# Shaping a minibinder against a Pseudomonas DUF6957 protein

The binder covers a surface of the Pseudomonas DUF6957 domain-containing protein formed by its N-terminal helix and the neighboring strands and loops. The starting design is a helical minibinder of 89 residues.

Target sequence: MHLLHIAEAIALDGQPLPGASEAEGELIKTRVAETGKAYCAAVAWVIVDVLDVDAEPLAALGSLPIVLFSHSVLLHSTGDYENNERIKTGYATSYEGRGIFETSDTIFVLVGQGFRKSVSIKLLNQVPSRSWAP

Starting binder sequence: STKAEVIEALALGMGIKPRYRKDADTLTLSALDNASTPAQLKAELDKAFNSLISIARKAGDKEQVENIKKLKNDKEEIDEIAKYYIANQ

Here is the predicted structure of the unmutated complex.
Amino acid sequence: MHLLHIAEAIALDGQPLPGASEAEGELIKTRVAETGKAYCAAVAWVIVDVLDVDAEPLAALGSLPIVLFSHSVLLHSTGDYENNERIKTGYATSYEGRGIFETSDTIFVLVGQGFRKSVSIKLLNQVPSRSWAP
Amino acid sequence: STKAEVIEALALGMGIKPRYRKDADTLTLSALDNASTPAQLKAELDKAFNSLISIARKAGDKEQVENIKKLKNDKEEIDEIAKYYIANQ
Repeated sequence: MHLLHIAEAIALDGQPLPGASEAEGELIKTRVAETGKAYCAAVAWVIVDVLDVDAEPLAALGSLPIVLFSHSVLLHSTGDYENNERIKTGYATSYEGRGIFETSDTIFVLVGQGFRKSVSIKLLNQVPSRSWAP
Repeated sequence: STKAEVIEALALGMGIKPRYRKDADTLTLSALDNASTPAQLKAELDKAFNSLISIARKAGDKEQVENIKKLKNDKEEIDEIAKYYIANQ
């Protein structure tokens, strides 16, 4: 039962969204310098609004109930992810519905078209954080 | 597509590491293409699991072997996946 639901959760479908603009790509350099965070370019991505999560504890940590799936990492500035790795991020600390998605440790540039959809917290917790790694 | 969804679900269920993903995709795709009923698909998937176990064993990857066996032995999950795929052809 749940493997098919997990596959559906990570599928490249939902509301289509454009990726980062050229201007947003330039802003990432400034944002990286300001924050000292790693940066990561990701394709085949899905912005996930997390349903049924208690938003109050997240807000206390400066987080939004939004995560990112990517089916292919193009590069990561410090090599924490392998190229072509599939990932699920932690919660966003900043996301304004555009092509830059920021977590506590990484700024993601979203390359090319992706999607946005909603996934329940129970199902989200079943998706591995790293592609095929325990 | 339904085919892509099932290949992804199987890879997730087996915990397939990146180094084995091409083999996993190839073998599971072949299983999907060679079956017309849920029973046939379960049999073809069992062959794919055994082939992947052999590949991982030859690489000395005990973790990958164990993860493939977990899905192979989850008869309810395999039955559900097989029925889903055939019903959506």

All structures and effects described here come from computer predictions, not from measurements. Each design is made from the best one so far, the incumbent, and compared with it.

## The target's N-terminus and the loop at Trp132

What does A9H+G13K do in binder helix 1? The pair is computed to be strongly unfavorable. Binder Ala9 rests against target Leu3 and Leu4, while Gly13 only grazes target Leu3. The new design cannot be placed reliably on the target. Larger, polar side chains may crowd these leucines, but neither substitution can be blamed alone.

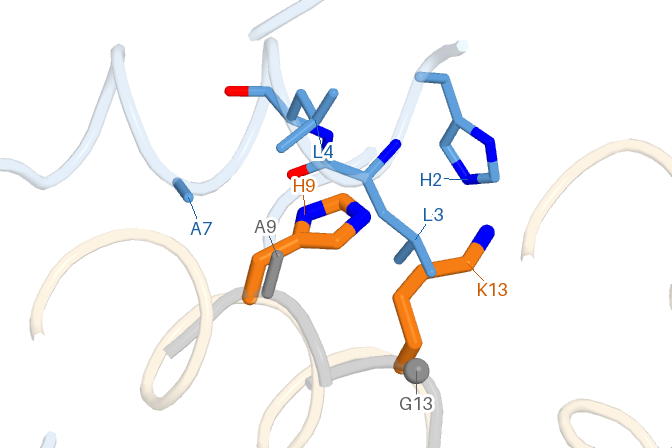
A9H+G13K laid onto the incumbent's pose, with old side chains in gray, new ones in orange, and target His2, Leu3, Leu4 and Ala7 in blue. Only one of the repeated predictions is pictured each time, with dashes for its possible hydrogen bonds; a bond that most other predictions lack is treated as absent in the text.

How does E77W fare in binder helix 5? It is predicted to destabilize the complex severely. Binder Glu77 hydrogen-bonds to the backbone of target Met1 and lies against target Leu3. Tryptophan is bulky and lacks the carboxylate, which may explain the loss, although its own placement is uncertain.

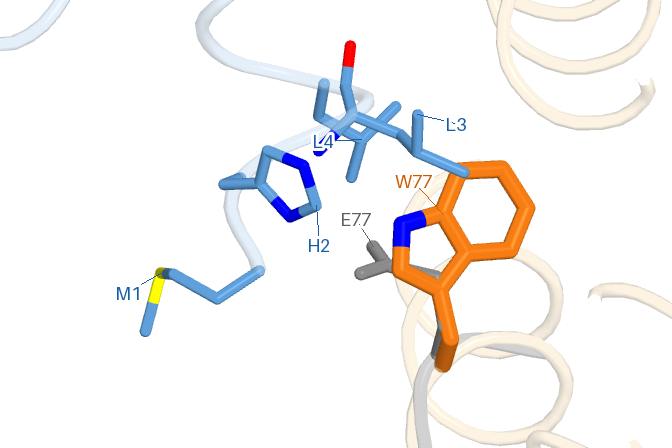
E77W laid onto the incumbent's pose, beside target Met1, His2, Leu3 and Leu4.

What about P18S+E63M, in binder helices 2 and 4? This design is expected to hurt binding. Binder Pro18 leans on target Trp132, whereas Glu63 has no consistent partner on the target. Proline rings sit well on aromatic faces, so serine may give up useful packing, but the substitutions come together and yield no dependable pose.

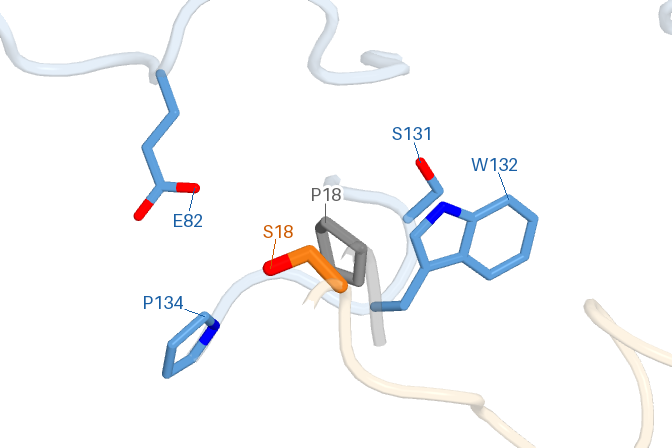
P18S with target Glu82, Ser131, Trp132 and Pro134.

What follows from I81T in binder helix 5? The computed effect is highly unfavorable. Binder Ile81 makes a nonpolar contact with target Leu4. Threonine keeps the branching but is shorter and carries a hydroxyl, so it probably covers the leucine less well. Its contacts cannot be assigned with confidence.

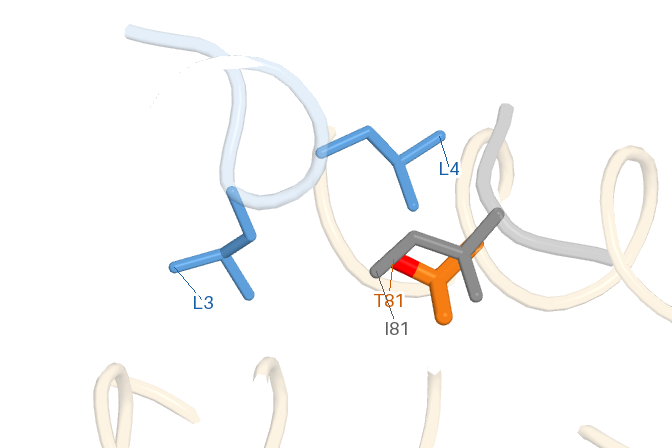
I81T next to target Leu3 and Leu4.

What happens with A9S? It is predicted to destabilize the complex, and the binding arrangement becomes uncertain. Serine adds only a hydroxyl where binder Ala9 meets target Leu3 and Leu4. Burying a polar group without a hydrogen-bond partner is costly, which could account for the result.

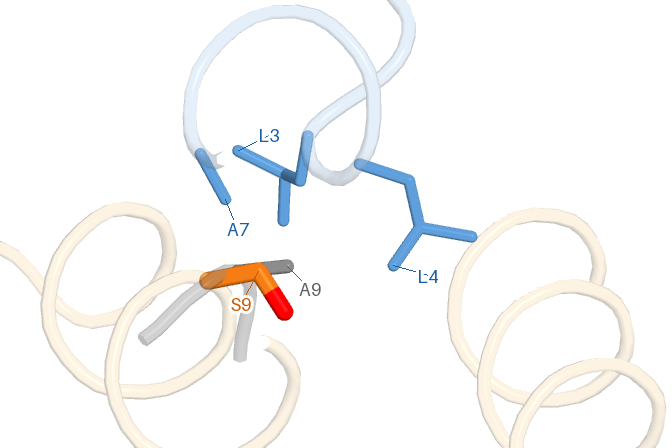
A9S with target Leu3, Leu4 and Ala7.

How does E77L compare with the incumbent? It is expected to hurt a great deal. Leucine could in principle suit target Leu3, but its side chain cannot reproduce the hydrogen bond from binder Glu77 to the backbone of target Met1. No reliable pose emerges. Taken with tryptophan, this suggests that position 77 needs more than hydrophobic surface.

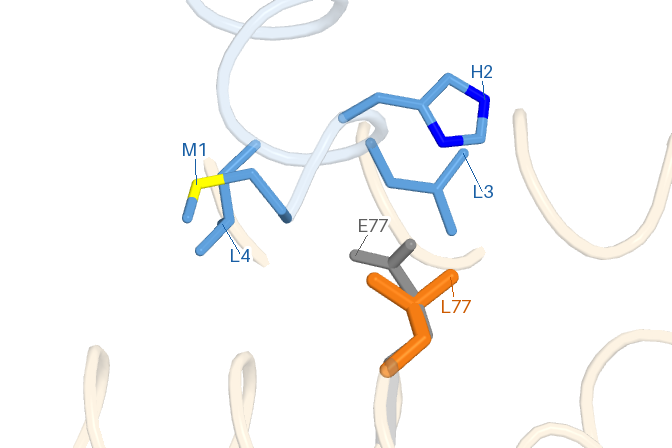
E77L laid onto the incumbent's pose, near target Met1, His2, Leu3 and Leu4.

## Target Arg86 and the neighboring helix

What is the effect of R21M in binder helix 2? The substitution is computed to be favorable. Binder Arg21 holds its positive charge close to target Arg86, on a strand, whereas the neutral Met21 packs against that residue. In this sequence context, relief of repulsion is a plausible reason. R21M is carried forward in the new incumbent.

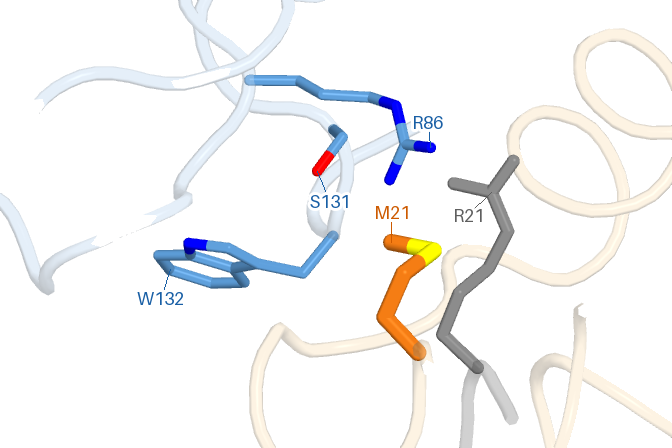
R21M with target Arg86, Ser131 and Trp132.

Where does A9M+E80H leave the complex? The prediction is a large destabilization, with no trustworthy pose. In the incumbent, binder Ala9 sits on target Leu3 and Leu4, and Glu80, in binder helix 5, only brushes target His2. Methionine is nonpolar but may be too long for the alanine's place, though a cost from His80 cannot be excluded.

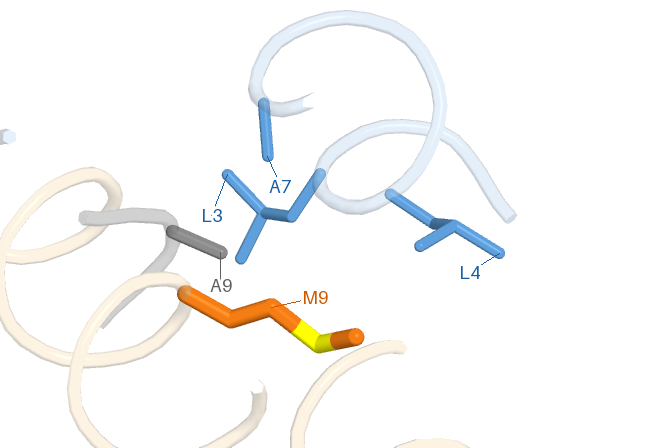
A9M beside target Leu3, Leu4 and Ala7.

What comes of shortening two side chains with E77A+E80D? This is computed to be very unfavorable. Binder Glu77 now both touches target Leu3 and hydrogen-bonds to its backbone, while Glu80 hardly reaches target His2. The new contacts are uncertain. Loss of the position 77 carboxylate would fit the earlier designs, but is not isolated here.

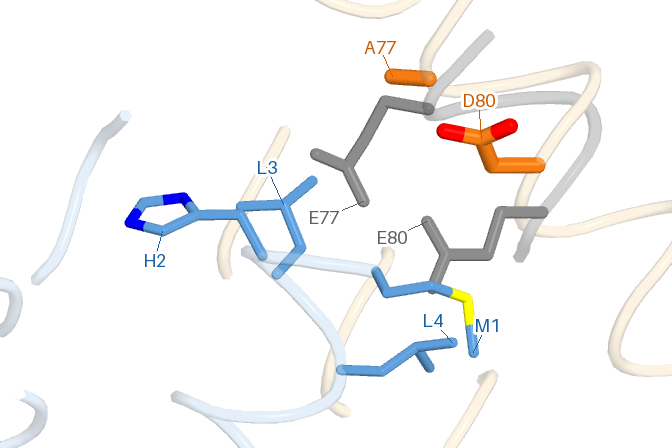
E77A+E80D with target Met1, His2, Leu3 and Leu4.

And E5L+Y84A, in binder helices 1 and 5? Together they are expected to help. Binder Glu5 lies near the like charge of target Glu8, whereas Leu5 settles against target Leu4, Ala7 and Glu8. Meanwhile, trimming binder Tyr84 to alanine gives up most of its contact with target Leu4. Trading repulsion for packing may outweigh that loss, though the separate effects are unknown. Both substitutions join the incumbent.

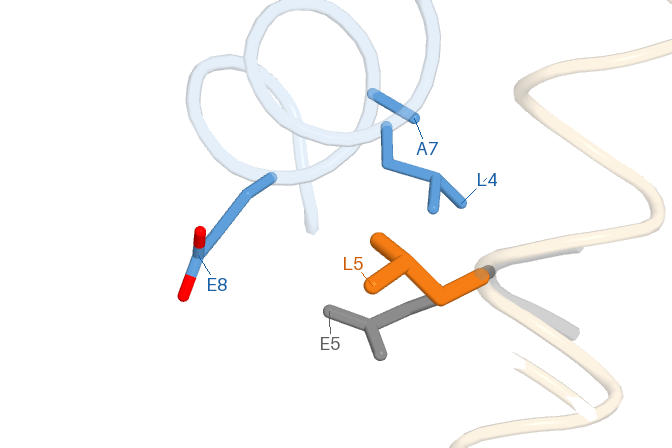
E5L with target Leu4, Ala7 and Glu8.

What does E8I+M21R do? It is predicted to stabilize the complex greatly, and becomes the incumbent. Binder Glu8, in helix 1, touches target Ala7 and Ile10 and forms a salt bridge with target Arg86. Ile8 gives up the bridge, keeps the nonpolar neighbors and also reaches target His71.

The restored binder Arg21 trades methionine's packing against target Arg86 for hydrogen bonds to the backbones of target His71 and Asn84 and to the Asn84 side chain, although the like charge remains nearby. Binder Leu71, in helix 4, also comes to rest on target Leu3. Isoleucine may suit this helix face better and let the arginine find new partners, but the gain belongs to the pair.

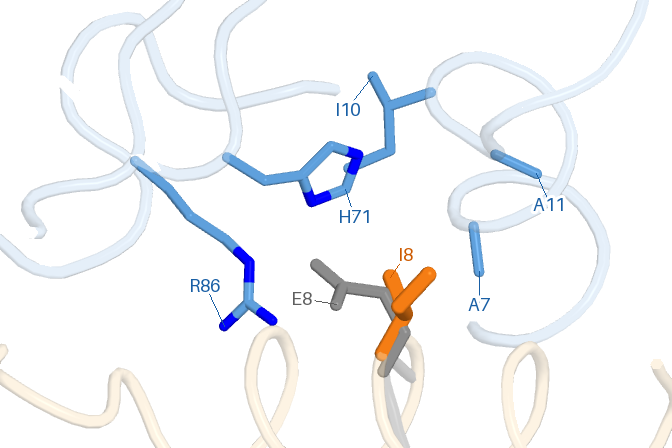
E8I among target Ala7, Ile10, Ala11, His71 and Arg86.

## Target His2, Leu3 and Leu4

How does the complex respond to E80I? Its predicted stability is about the same, so the incumbent stays. Binder Glu80 hydrogen-bonds to target His2 in the incumbent, while Ile80 finds no lasting contact. Elsewhere, binder Arg21 exchanges its bond to the target Asn84 side chain for packing against target Arg86, and binder Leu71 leaves target Leu3. The lost contacts appear dispensable or compensated.

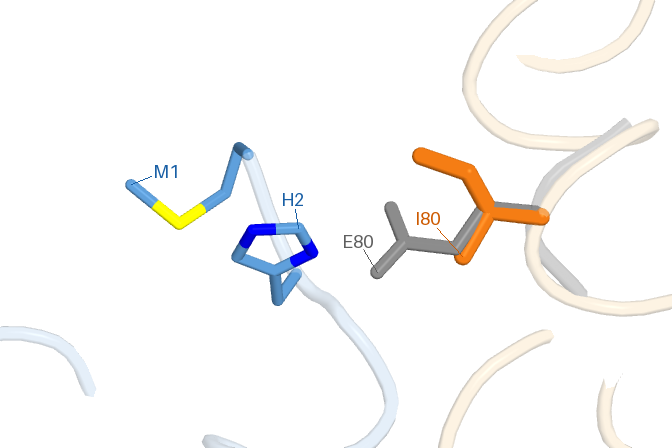
E80I near target Met1 and His2.

What about an aromatic ring, with I81Y? This is expected to hurt badly. Binder Ile81 now lies against both target Leu3 and Leu4, and the tyrosine design has no well-defined placement. Alongside the threonine result, this suggests a site that prefers a medium-sized aliphatic side chain.

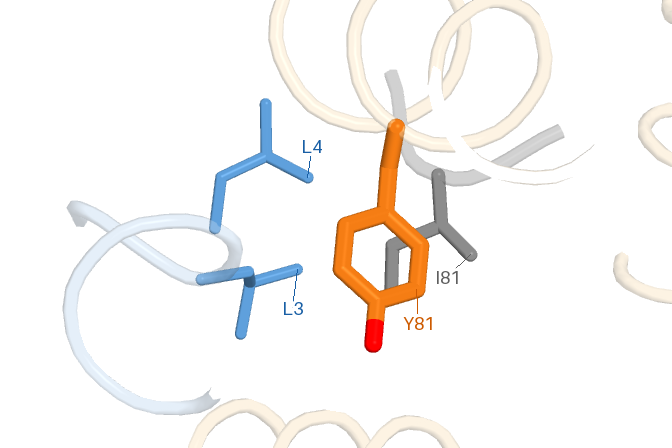
I81Y beside target Leu3 and Leu4.

## The target's strands and leucine pair

How does L5K+R21L turn out? It is computed to be strongly unfavorable. Binder Leu5 covers target Leu4, Ala7 and Glu8, but Lys5 makes no persistent contact, even with the oppositely charged glutamate. Binder Leu21 rests on target Arg86 without arginine's hydrogen bonds to target His71 and Asn84, and binder Leu71 loses target Leu3. Lost packing and lost hydrogen bonds may both contribute.

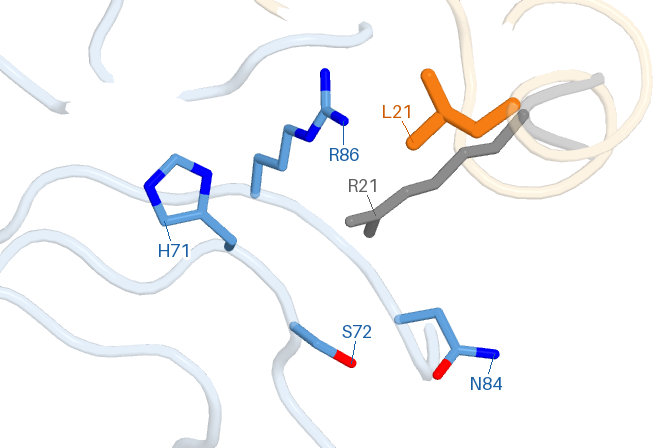
R21L with target His71, Ser72, Asn84 and Arg86.

What is the result of A11I+I81V? The pair is predicted to destabilize the complex. Binder Ala11, in helix 1, skims target Arg86 and Trp132, and Ile11 skims only Arg86. Binder Val81 keeps isoleucine's contact with target Leu4 but misses Leu3. Binder Leu5 also parts from target Leu4, and binder Pro18 from target Asn84. Thinner coverage of the leucines is a possible cause, though neither substitution is tested alone.

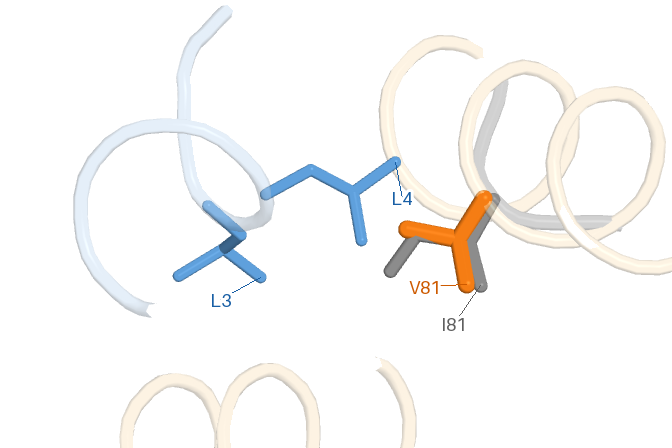
I81V with target Leu3 and Leu4.

How does R21T+E77Y fare? It is expected to hurt severely, and the pose is left in doubt. In the incumbent, binder Arg21 hydrogen-bonds to target His71 and Asn84, while binder Glu77 touches target Met1 and Leu3 and bonds to the Leu3 backbone. Threonine probably lacks the reach, and tyrosine the shape and charge, to take over these roles.

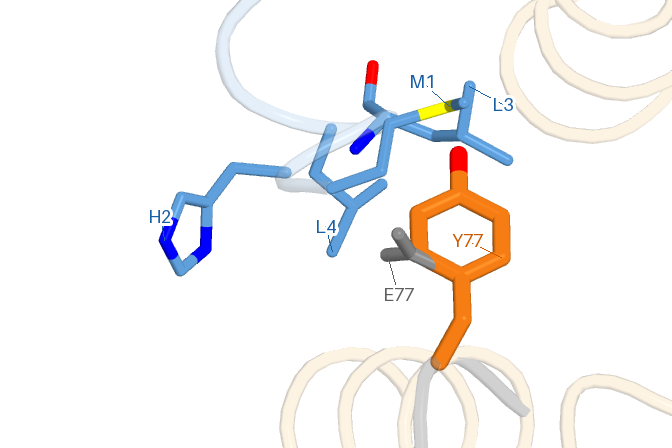
E77Y laid onto the incumbent's pose, with target Met1, His2, Leu3 and Leu4.

What does A11Q change? The computed effect is essentially neutral, and it is not carried forward. Binder Gln11 hydrogen-bonds to target Arg86, where alanine only grazes Arg86 and Trp132. Binder Arg21 gains packing against target Arg86 but loses the target Asn84 side chain, and binder Leu71 slips off target Leu3. The gains and losses may cancel.

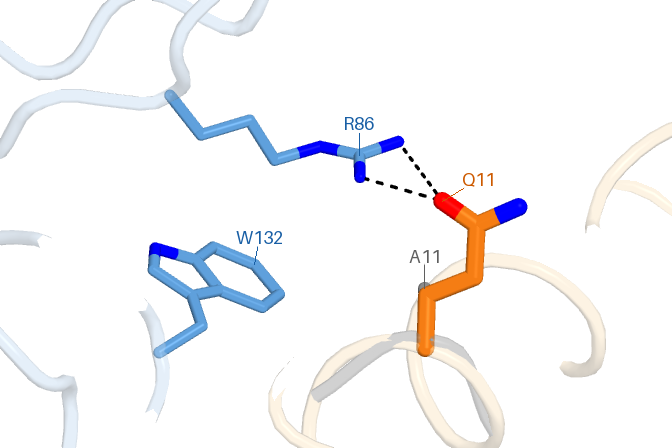
A11Q near target Arg86 and Trp132.

What happens with R21Q+I81W? The complex is predicted to be greatly destabilized, and the new contacts cannot be established. Glutamine may fall short of binder Arg21's hydrogen bonds to target His71 and Asn84, and tryptophan may overfill binder Ile81's place on target Leu3 and Leu4. Their shares cannot be separated.

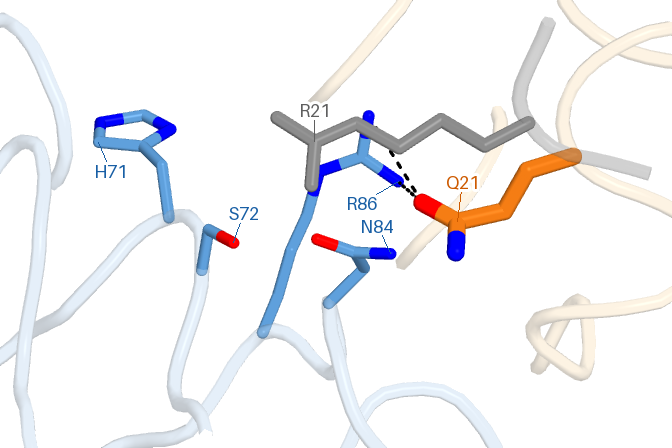
R21Q with target His71, Ser72, Asn84 and Arg86.

## The whole interface

The best design is the one produced by E8I+M21R. It differs from the start by E5L+E8I+Y84A, since position 21 returns to arginine. Its interface is modelled with confidence and is computed to be far more favorable than that of the start.

Final binder sequence: STKALVIIALALGMGIKPRYRKDADTLTLSALDNASTPAQLKAELDKAFNSLISIARKAGDKEQVENIKKLKNDKEEIDEIAKAYIANQ

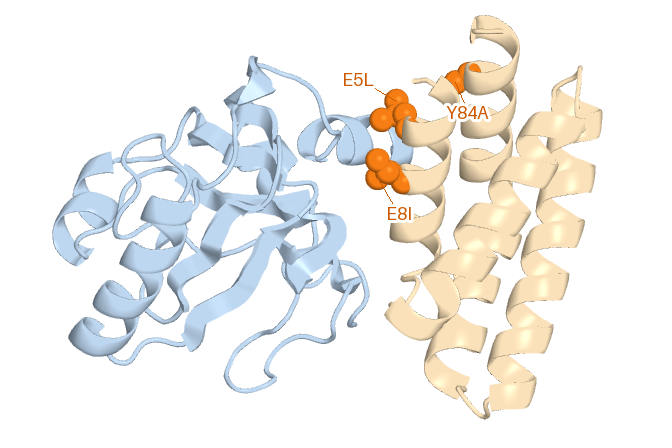
The final complex, with the target in pale blue, the binder in pale orange, and the side chains that differ from the start as orange spheres.

What does this target want from a binder? The predictions favor nonpolar cover for its N-terminal helix: binder Leu5 and Ile8 around target Ala7, and a small Ala9 and a medium-sized Ile81 on target Leu3 and Leu4. Binder Leu12 extends this cover to target Ile10 and Trp132, and binder Pro18 lies against target Glu82, Asn84 and Glu85.

They also favor polar side chains that reach the target's backbone: binder Glu77 at the N-terminus and, in the company of Ile8, binder Arg21 at the strands. Binder positions 11 and 80 look more tolerant, accepting glutamine and isoleucine respectively.

The predictions argue against larger or polar residues at binder position 9, smaller or aromatic ones at 81, and replacing Glu77. Less directly, because the evidence comes from paired substitutions, they also disfavor a charge at position 5 and the loss of Pro18.